The feature to notice first on this target is an arginine: a long, positively charged side chain at the edge of a helical surface that is otherwise rich in small and greasy residues. A binder has to answer that charge and still fit closely against the flatter ground beside it. The target is a TIGR02391 family protein from Actinomycetes, and the binder is an 84-residue minibinder. Structures and verdicts on binding alike come from computation, not from experiments.

Target: MIELPPRTAPVRRLSFEGLHPAVAEASADLFADGHFSRAVNEAFKLIEVRVRDLLGSETSGTKLMDEAFGGKAPRLNIPGHEGRSGQDEQTGFHAIFRGAMLGICNPGAHELVVEQDAQEALEYVALASLLHRRLDSSTAES

Starting binder: SYDKILDAAFDKAKKAEPDDEELRKMLDDAKKMMKILIKNGDKYDKYNDLSDEEKANHQALLKLMAQHPGLFATIMKDFKDAAN

The arginine is Arg98 of the target. In the starting model, the binder's Asp45 forms a salt bridge with it, and the backbones of the binder's Gly41 and Tyr44 hydrogen-bond to it. Next door, binder helices 2 and 3 lie over the target's Ala95, Gly99, Leu102 and Gly103. Binder Tyr2 and helix 4 cover the stretch from Ser85 to Ile96, and the far end of helix 3 reaches target residues Glu123, Tyr124 and Leu127. Each step below makes one substitution in the best design so far, which I call the reference.

## Step 1: Met34Gln

This substitution on binder helix 2 is expected to give a much weaker binder, so the reference stays as it is. Met34 rests against the target's Ala95. With Gln34 the model finds no dependable way to dock, so there are no new contacts to compare. The likely problem is polarity: glutamine is similar in length to methionine but pays a price for being buried against a greasy neighbour.

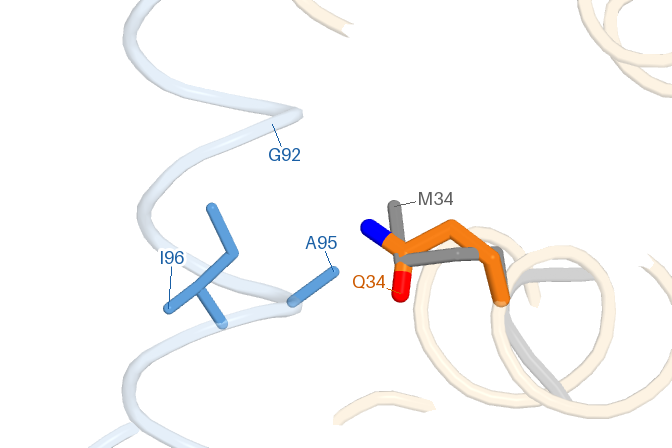
Met34Gln laid onto the earlier design's pose, with the old side chain gray, the new one orange, and target residues Gly92, Ala95 and Ile96 blue. The close-ups each come from a single predicted structure, whose polar contacts are dashed; the text counts only contacts that most of the models share.

## Step 2: Leu37Gly

One helical turn along, Leu37 becomes glycine, and the result is expected to be a much weaker binder. The reference keeps its leucine, which covers target residues Ala95 and Gly99. Glycine has no side chain to put there, and the predicted complex loses its definition. Lost greasy contact is the probable reason.

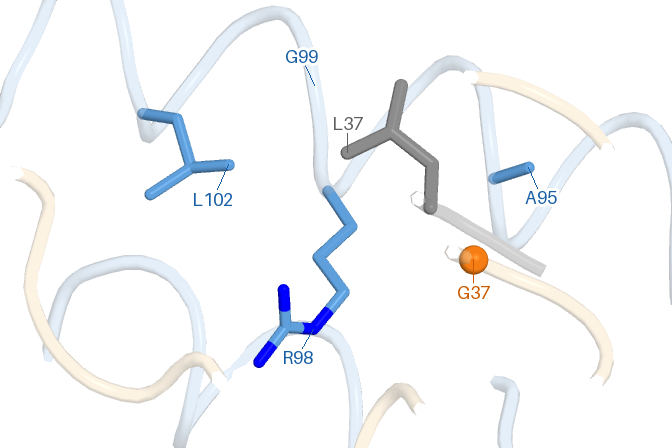
Leu37Gly, with target residues Ala95, Arg98, Gly99 and Leu102.

## Step 3: Ala66Asn

Here the substitution is on helix 3, and again a much weaker binder is expected; Ala66 stays. That alanine sits against the target's Glu123 and Tyr124. Asparagine is both bulkier and more polar, and either property could disturb a close fit. The model offers no trustworthy pose that would tell them apart.

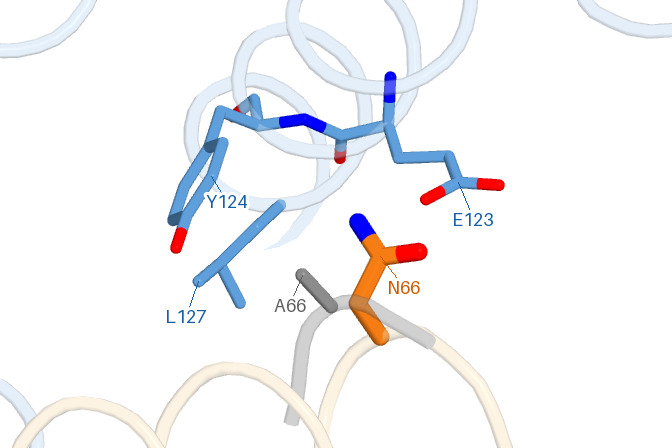
Ala66Asn, with target residues Glu123, Tyr124 and Leu127.

## Step 4: Met65Val

The design with Val65 is expected to be a much weaker binder, and the reference is unchanged. Met65, on helix 3, bridges target residues Ile96 and Leu127. Valine is just as greasy but shorter, so it probably cannot fill the same space. No reliable interface is predicted in its place.

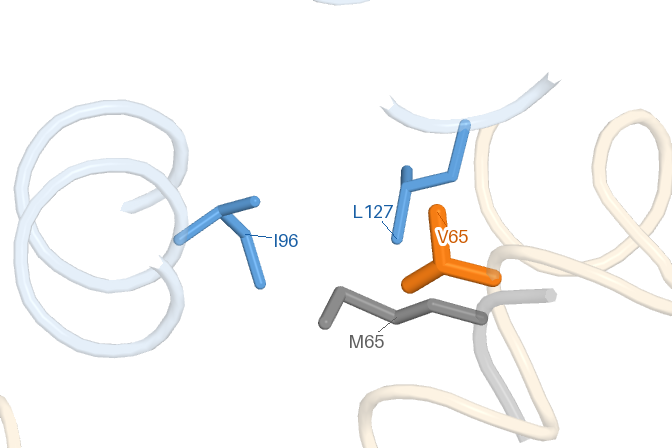
Met65Val, with target residues Ile96 and Leu127.

## Step 5: Asp42Asn

In the loop after helix 2, a charge is removed while the size barely changes. The product is expected to be a much weaker binder, and Asp42 is retained. Asp42 makes only slight contact with the target's Asp66 and Arg98. Losing a negative charge near Arg98 may hurt, but contacts this light do not really account for so large a drop, and the variant's docking is too uncertain to help.

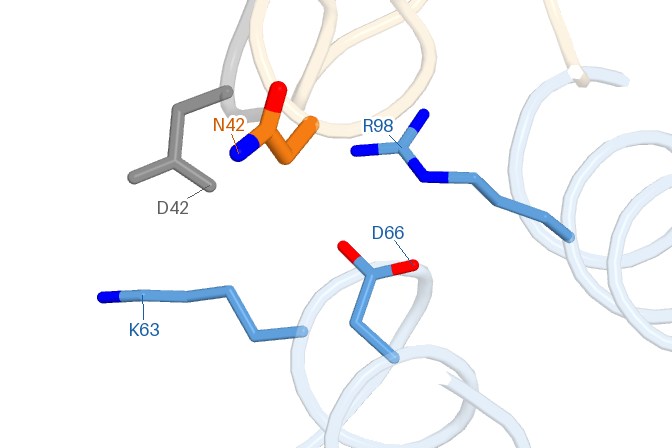
Asp42Asn, with target residues Lys63, Asp66 and Arg98.

## Step 6: Lys63Tyr

Lys63 of helix 3 gives way to tyrosine, which is expected to make a much weaker binder; the reference holds. The lysine only grazes target residues Glu120 and Tyr124. Its positive charge may be welcome beside Glu120, and tyrosine does not carry one. That is a tentative reading, since the variant has no well-defined complex to inspect.

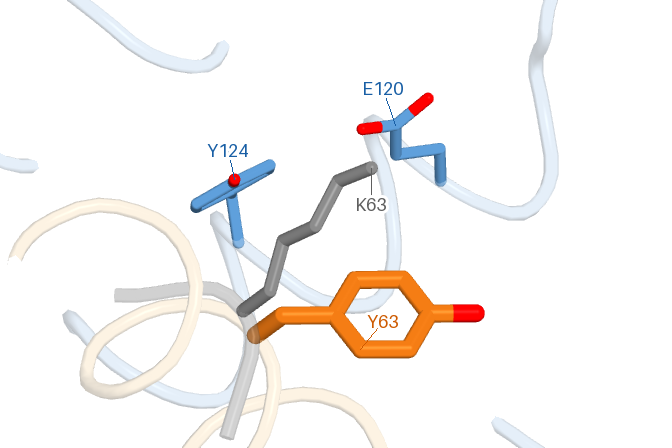
Lys63Tyr, with target residues Glu120 and Tyr124.

## Step 7: Asp45Tyr

This one replaces the partner of Arg98, and a much weaker binder is expected, so Asp45 remains. In the reference, Asp45 has a salt bridge with Arg98, a hydrogen bond to Thr62, packing on Lys63 and a backbone hydrogen bond to Asn106, all on the target. It also sits near Asp66, a like charge that it tolerates. Tyrosine cannot supply the negative charge, which probably explains why the modelled interface falls apart.

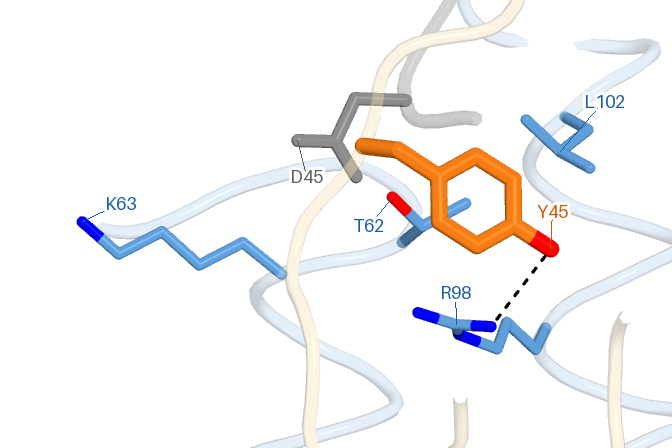
Asp45Tyr, with target residues Thr62, Lys63, Arg98 and Leu102.

## Step 8: Ile38Ala

Trimming this loop residue is expected to give a stronger binder, and Ala38 is carried forward in a new reference. Ile38 touches only the target's Thr91; Ala38 touches Thr91, His94 and Ala95. The smaller side chain probably lets the surfaces sit closer. Elsewhere, Met34 now reaches Ile96, Ile5 reaches Asp88, and Tyr2 exchanges its hydrogen bond to Asp88 for packing on Gly92. Met76 loses Gly92 and Ala83 loses Asp88, so the gain comes with some cost.

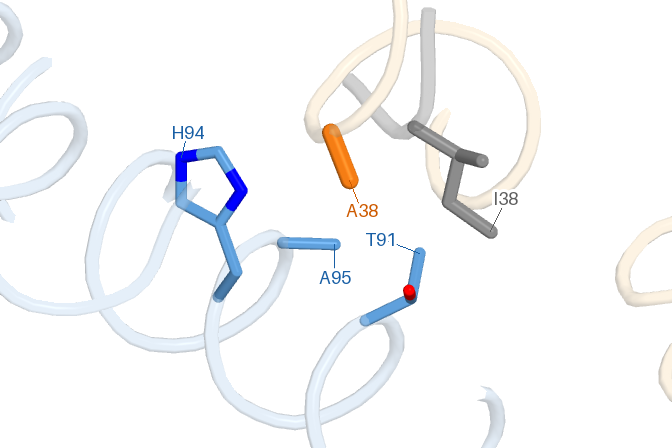
Ile38Ala, with target residues Thr91, His94 and Ala95.

## Step 9: Lys80Arg

On helix 4, one positive side chain replaces another, and the variant is expected to bind about as well as the reference, which keeps Lys80. The lysine packs on the target's His81 and Glu89. Arginine gives up His81 but forms a salt bridge with Glu89. Since both carry the same charge, a near-tie is unsurprising.

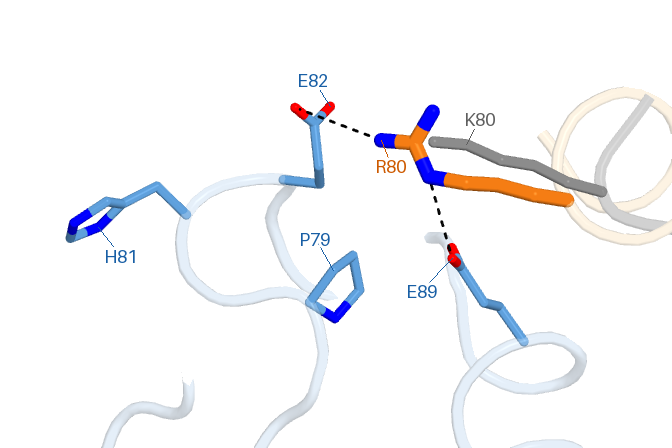
Lys80Arg, with target residues Pro79, His81, Glu82 and Glu89.

## Step 10: Ala66Lys

Position 66 is tried again, this time with a long, charged side chain. It too is expected to be a much weaker binder, and the alanine stays. A positive charge might seem a good match for the target's Glu123, yet no convincing pose emerges. Like asparagine, lysine is larger and more polar than alanine, which fits the idea that this spot against Glu123 and Tyr124 has little room for either change.

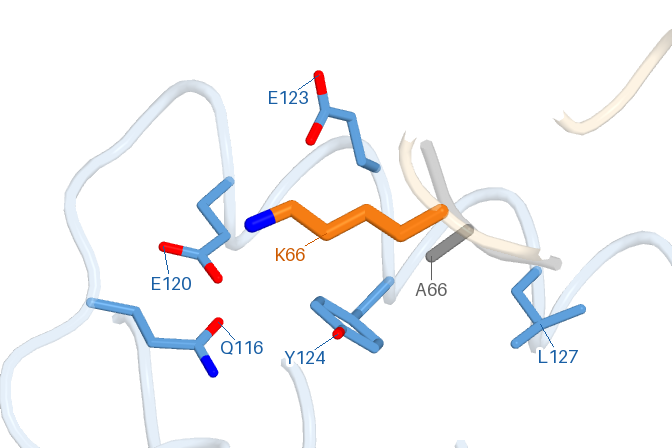
Ala66Lys laid onto the earlier design's pose, with target residues Gln116, Glu120, Glu123, Tyr124 and Leu127.

## Step 11: Leu62Met

This helix 3 substitution is expected to give a stronger binder, so Met62 joins Ala38 in the reference. Leu62 packs on the target's Gly103 and Ile104. Met62 keeps Ile104, leaves Gly103, and picks up Ala100 and Tyr124. A longer, still greasy side chain plausibly suits this broad patch. Two contacts fade nearby: Tyr47 with Gly108, and Ala66 with Glu123.

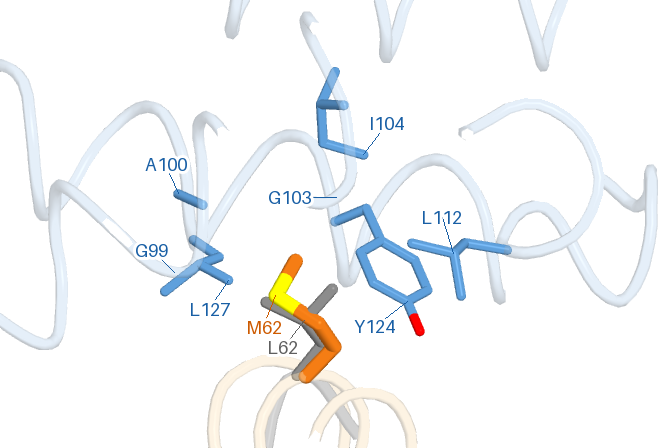
Leu62Met, with target residues Gly99, Ala100, Gly103, Ile104, Leu112, Tyr124 and Leu127.

## Step 12: Tyr47Val

In the loop before helix 3, valine in place of tyrosine is expected to make a much weaker binder, and Tyr47 is kept. The tyrosine packs on the target's Leu102 and Asn106, and its backbone hydrogen-bonds to Asn106. Val47 holds on to Leu102 alone. The smaller side chain probably covers too little surface. Gln67 also loses its hydrogen bond to Glu120, and Ala38 its contact with Ala95.

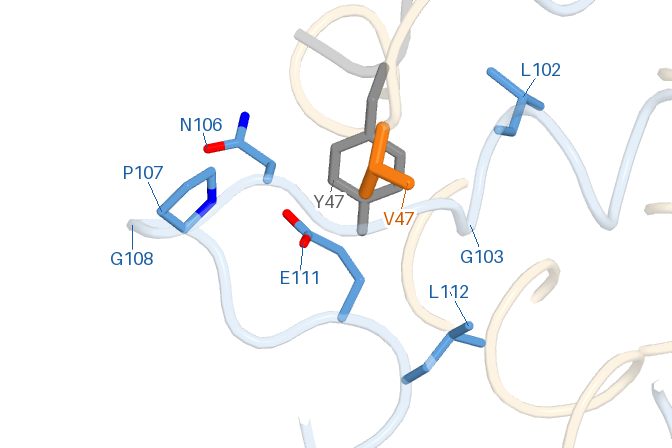
Tyr47Val, with target residues Leu102, Gly103, Asn106, Pro107, Gly108, Glu111 and Leu112.

## Step 13: Gln67Leu

Swapping this helix 3 glutamine for leucine is expected to yield a much weaker binder, so the reference does not move. Gln67 has a hydrogen bond to the target's Glu120. Leu67 packs on Glu120 and Glu123 instead, but its side chain cannot hydrogen-bond. Greasy bulk beside two acidic residues is probably a poor trade, even though Tyr47 and Phe79 gain contacts with Gly108 and Gly92.

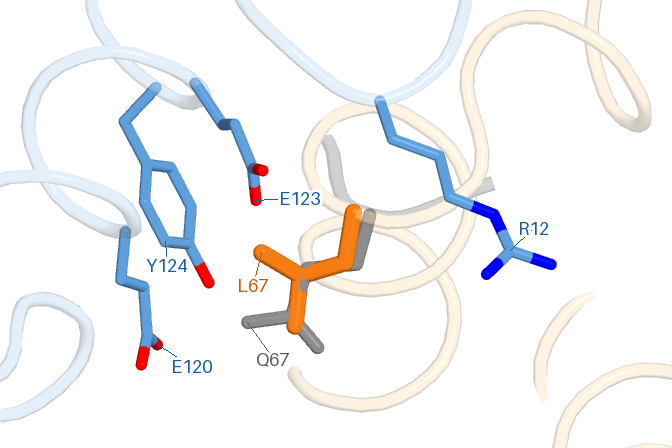
Gln67Leu, with target residues Arg12, Glu120, Glu123 and Tyr124.

## Step 14: His58Leu

The result of this helix 3 substitution is expected to be a stronger binder, and Leu58 enters the reference alongside Ala38 and Met62. His58 hydrogen-bonds to the backbone of the target's Gly99 and packs on Gly99 and Leu102. Leu58 drops that hydrogen bond but covers Gly99, Leu102 and Gly103. A greasy side chain seems the better match for this surface. Tyr47 shifts as well, giving up Leu102 while gaining Gly108 and a hydrogen bond to Glu111, and Leu50 now packs on Leu102.

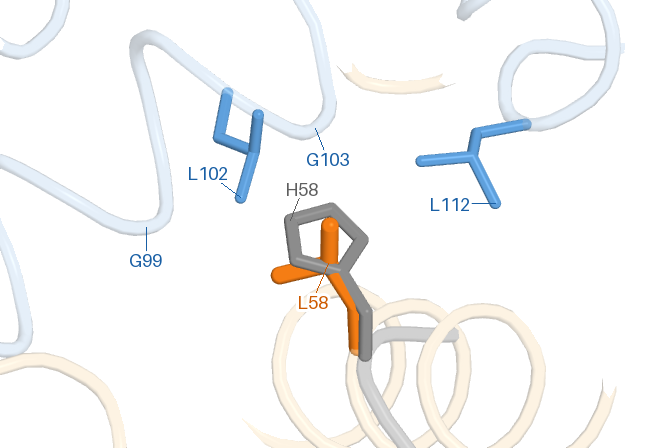
His58Leu, with target residues Gly99, Leu102, Gly103 and Leu112.

## Step 15: Tyr2Asn

At the start of helix 1, asparagine for tyrosine is expected to make a much weaker binder; the reference keeps Tyr2. The tyrosine packs on the target's Thr91 and Gly92, whereas Asn2 only brushes Asp88 and Thr91. Losing the large aromatic ring is the likely cause. New contacts on helix 4, including a salt bridge from Lys80 to Glu89, do not make up for it.

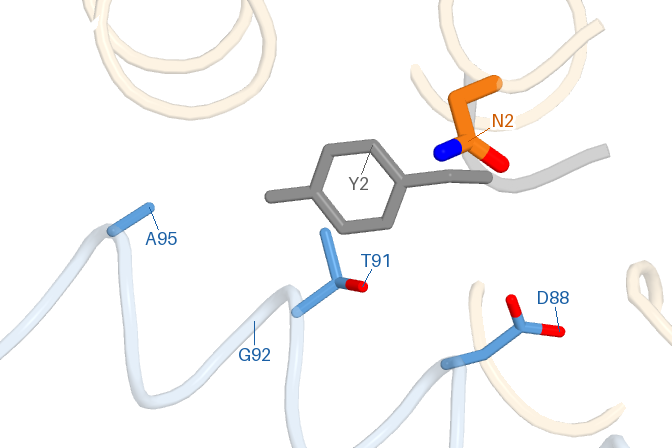
Tyr2Asn, with target residues Asp88, Thr91, Gly92 and Ala95.

## Step 16: Lys46Gly

This loop substitution is expected to give a weaker binder, though not drastically so, and Lys46 remains. Lysine and glycine alike make only faint contact with the target's Leu102 and Asn106, so the position itself explains little. Elsewhere, Asp45 loses its hydrogen bond to Thr62 and Ile5 its packing on Asp88, while Leu37 gains Arg98. Why these shifts follow is not clear from the contacts.

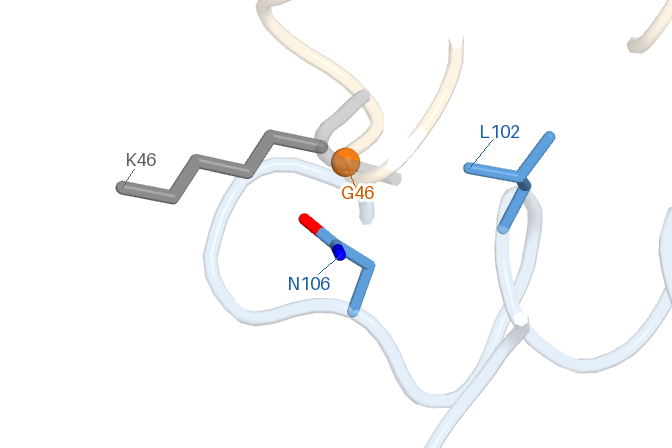
Lys46Gly, with target residues Leu102 and Asn106.

## Step 17: Phe79Ser

With serine on helix 4 in place of phenylalanine, a weaker binder is expected, and the reference stands. Phe79 packs on the target's Asp88; Ser79 has no lasting contact with the target. The loss of a large aromatic side chain is a reasonable explanation. Met34 also lets go of Gly92 and Ile96, outweighing, it seems, the new salt bridge between Lys80 and Glu89.

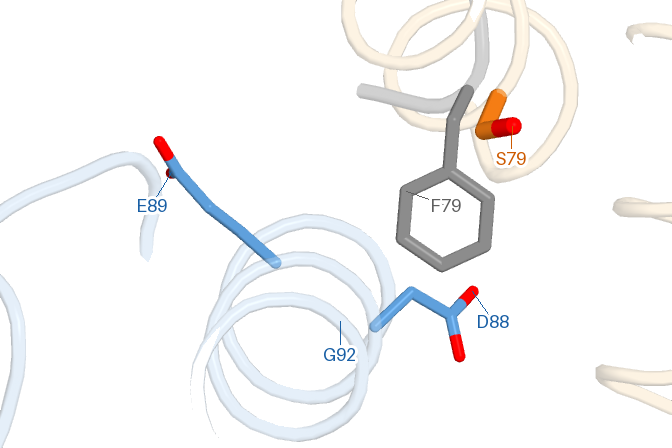
Phe79Ser, with target residues Asp88, Glu89 and Gly92.

## Step 18: Tyr2Ala

Position 2 returns, now with alanine, and a much weaker binder is expected once more. Tyr2 stays. Of its packing on Thr91 and Gly92, Ala2 keeps only a light touch on Thr91. Alanine is not polar, so polarity alone cannot explain the trouble here; missing size and aromatic surface can.

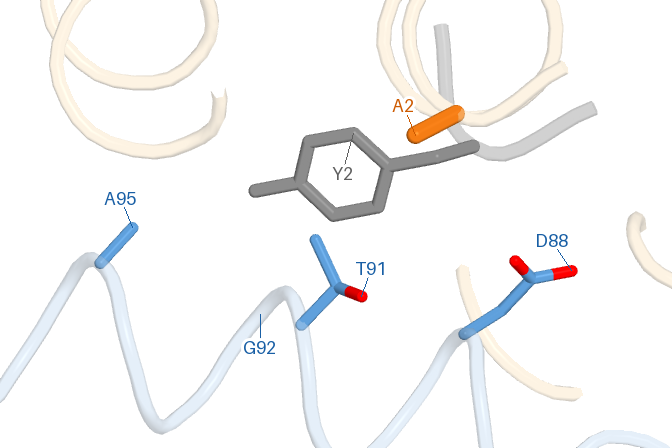
Tyr2Ala, with target residues Asp88, Thr91, Gly92 and Ala95.

## Step 19: Tyr2Ser

Serine at the same position is also expected to be a much weaker binder, leaving the reference unchanged. Ser2 merely skims the target's Asp88 and abandons Thr91 and Gly92. Lys80 gains His81 and a salt bridge with Glu89, yet the prediction still falls sharply. Asparagine, alanine and serine share one trait: each is much smaller than tyrosine and lacks its ring.

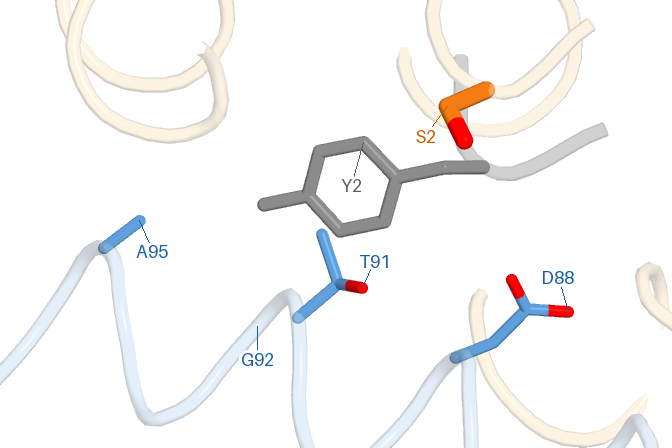
Tyr2Ser, with target residues Asp88, Thr91, Gly92 and Ala95.

## The design that comes out ahead

The overall best is the starting binder with Ile38Ala, Leu62Met and His58Leu. It is expected to be a far stronger binder than the start, with a confidently predicted interface.

Final binder: SYDKILDAAFDKAKKAEPDDEELRKMLDDAKKMMKILAKNGDKYDKYNDLSDEEKANLQALMKLMAQHPGLFATIMKDFKDAAN

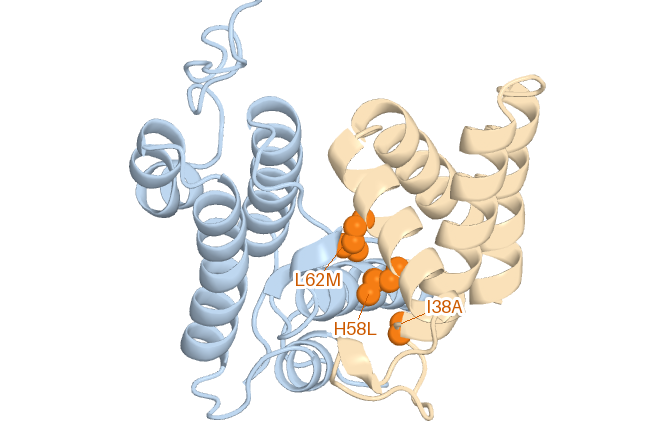
The whole final complex, with the target pale blue, the binder pale orange, and the side chains that differ from the start shown as orange spheres.

## What this target wants from a binder

The predictions favor a negative charge facing Arg98. Asp45 fills that role, and tyrosine there fares badly. Asp42 also appears worth keeping, though its slight contacts leave the reason open.

Over the target's Ala95 to Ile104 stretch, they favor greasy side chains of the right size: Met34, Leu37, Leu58 and Met62, with small Ala38 at the edge by Thr91 and His94. Met65 extends this cover to Ile96 and Leu127, where the shorter valine does poorly. Ala66 should stay small and nonpolar, given that both asparagine and lysine fail beside Glu123 and Tyr124.

Aromatic residues matter around the rim. Tyr2 covers Thr91 and Gly92, and three smaller replacements all lose heavily; no other aromatic is tried. Tyr47 serves the loop around Asn106 and Gly108, and Phe79 helps near Asp88, though its loss costs less. Close to the acidic Glu120, a side chain that can hydrogen-bond, such as Gln67, is preferred to leucine. By Glu89, lysine and arginine look interchangeable at position 80.

What to avoid, then, is polarity pressed into the greasy centre, shortened side chains where broad cover is needed, and extra bulk at position 66. Lys46 and Lys63 also seem better left alone, but the contacts give only weak reasons. Each substitution is judged in the reference of its moment, so these preferences may shift in a different design.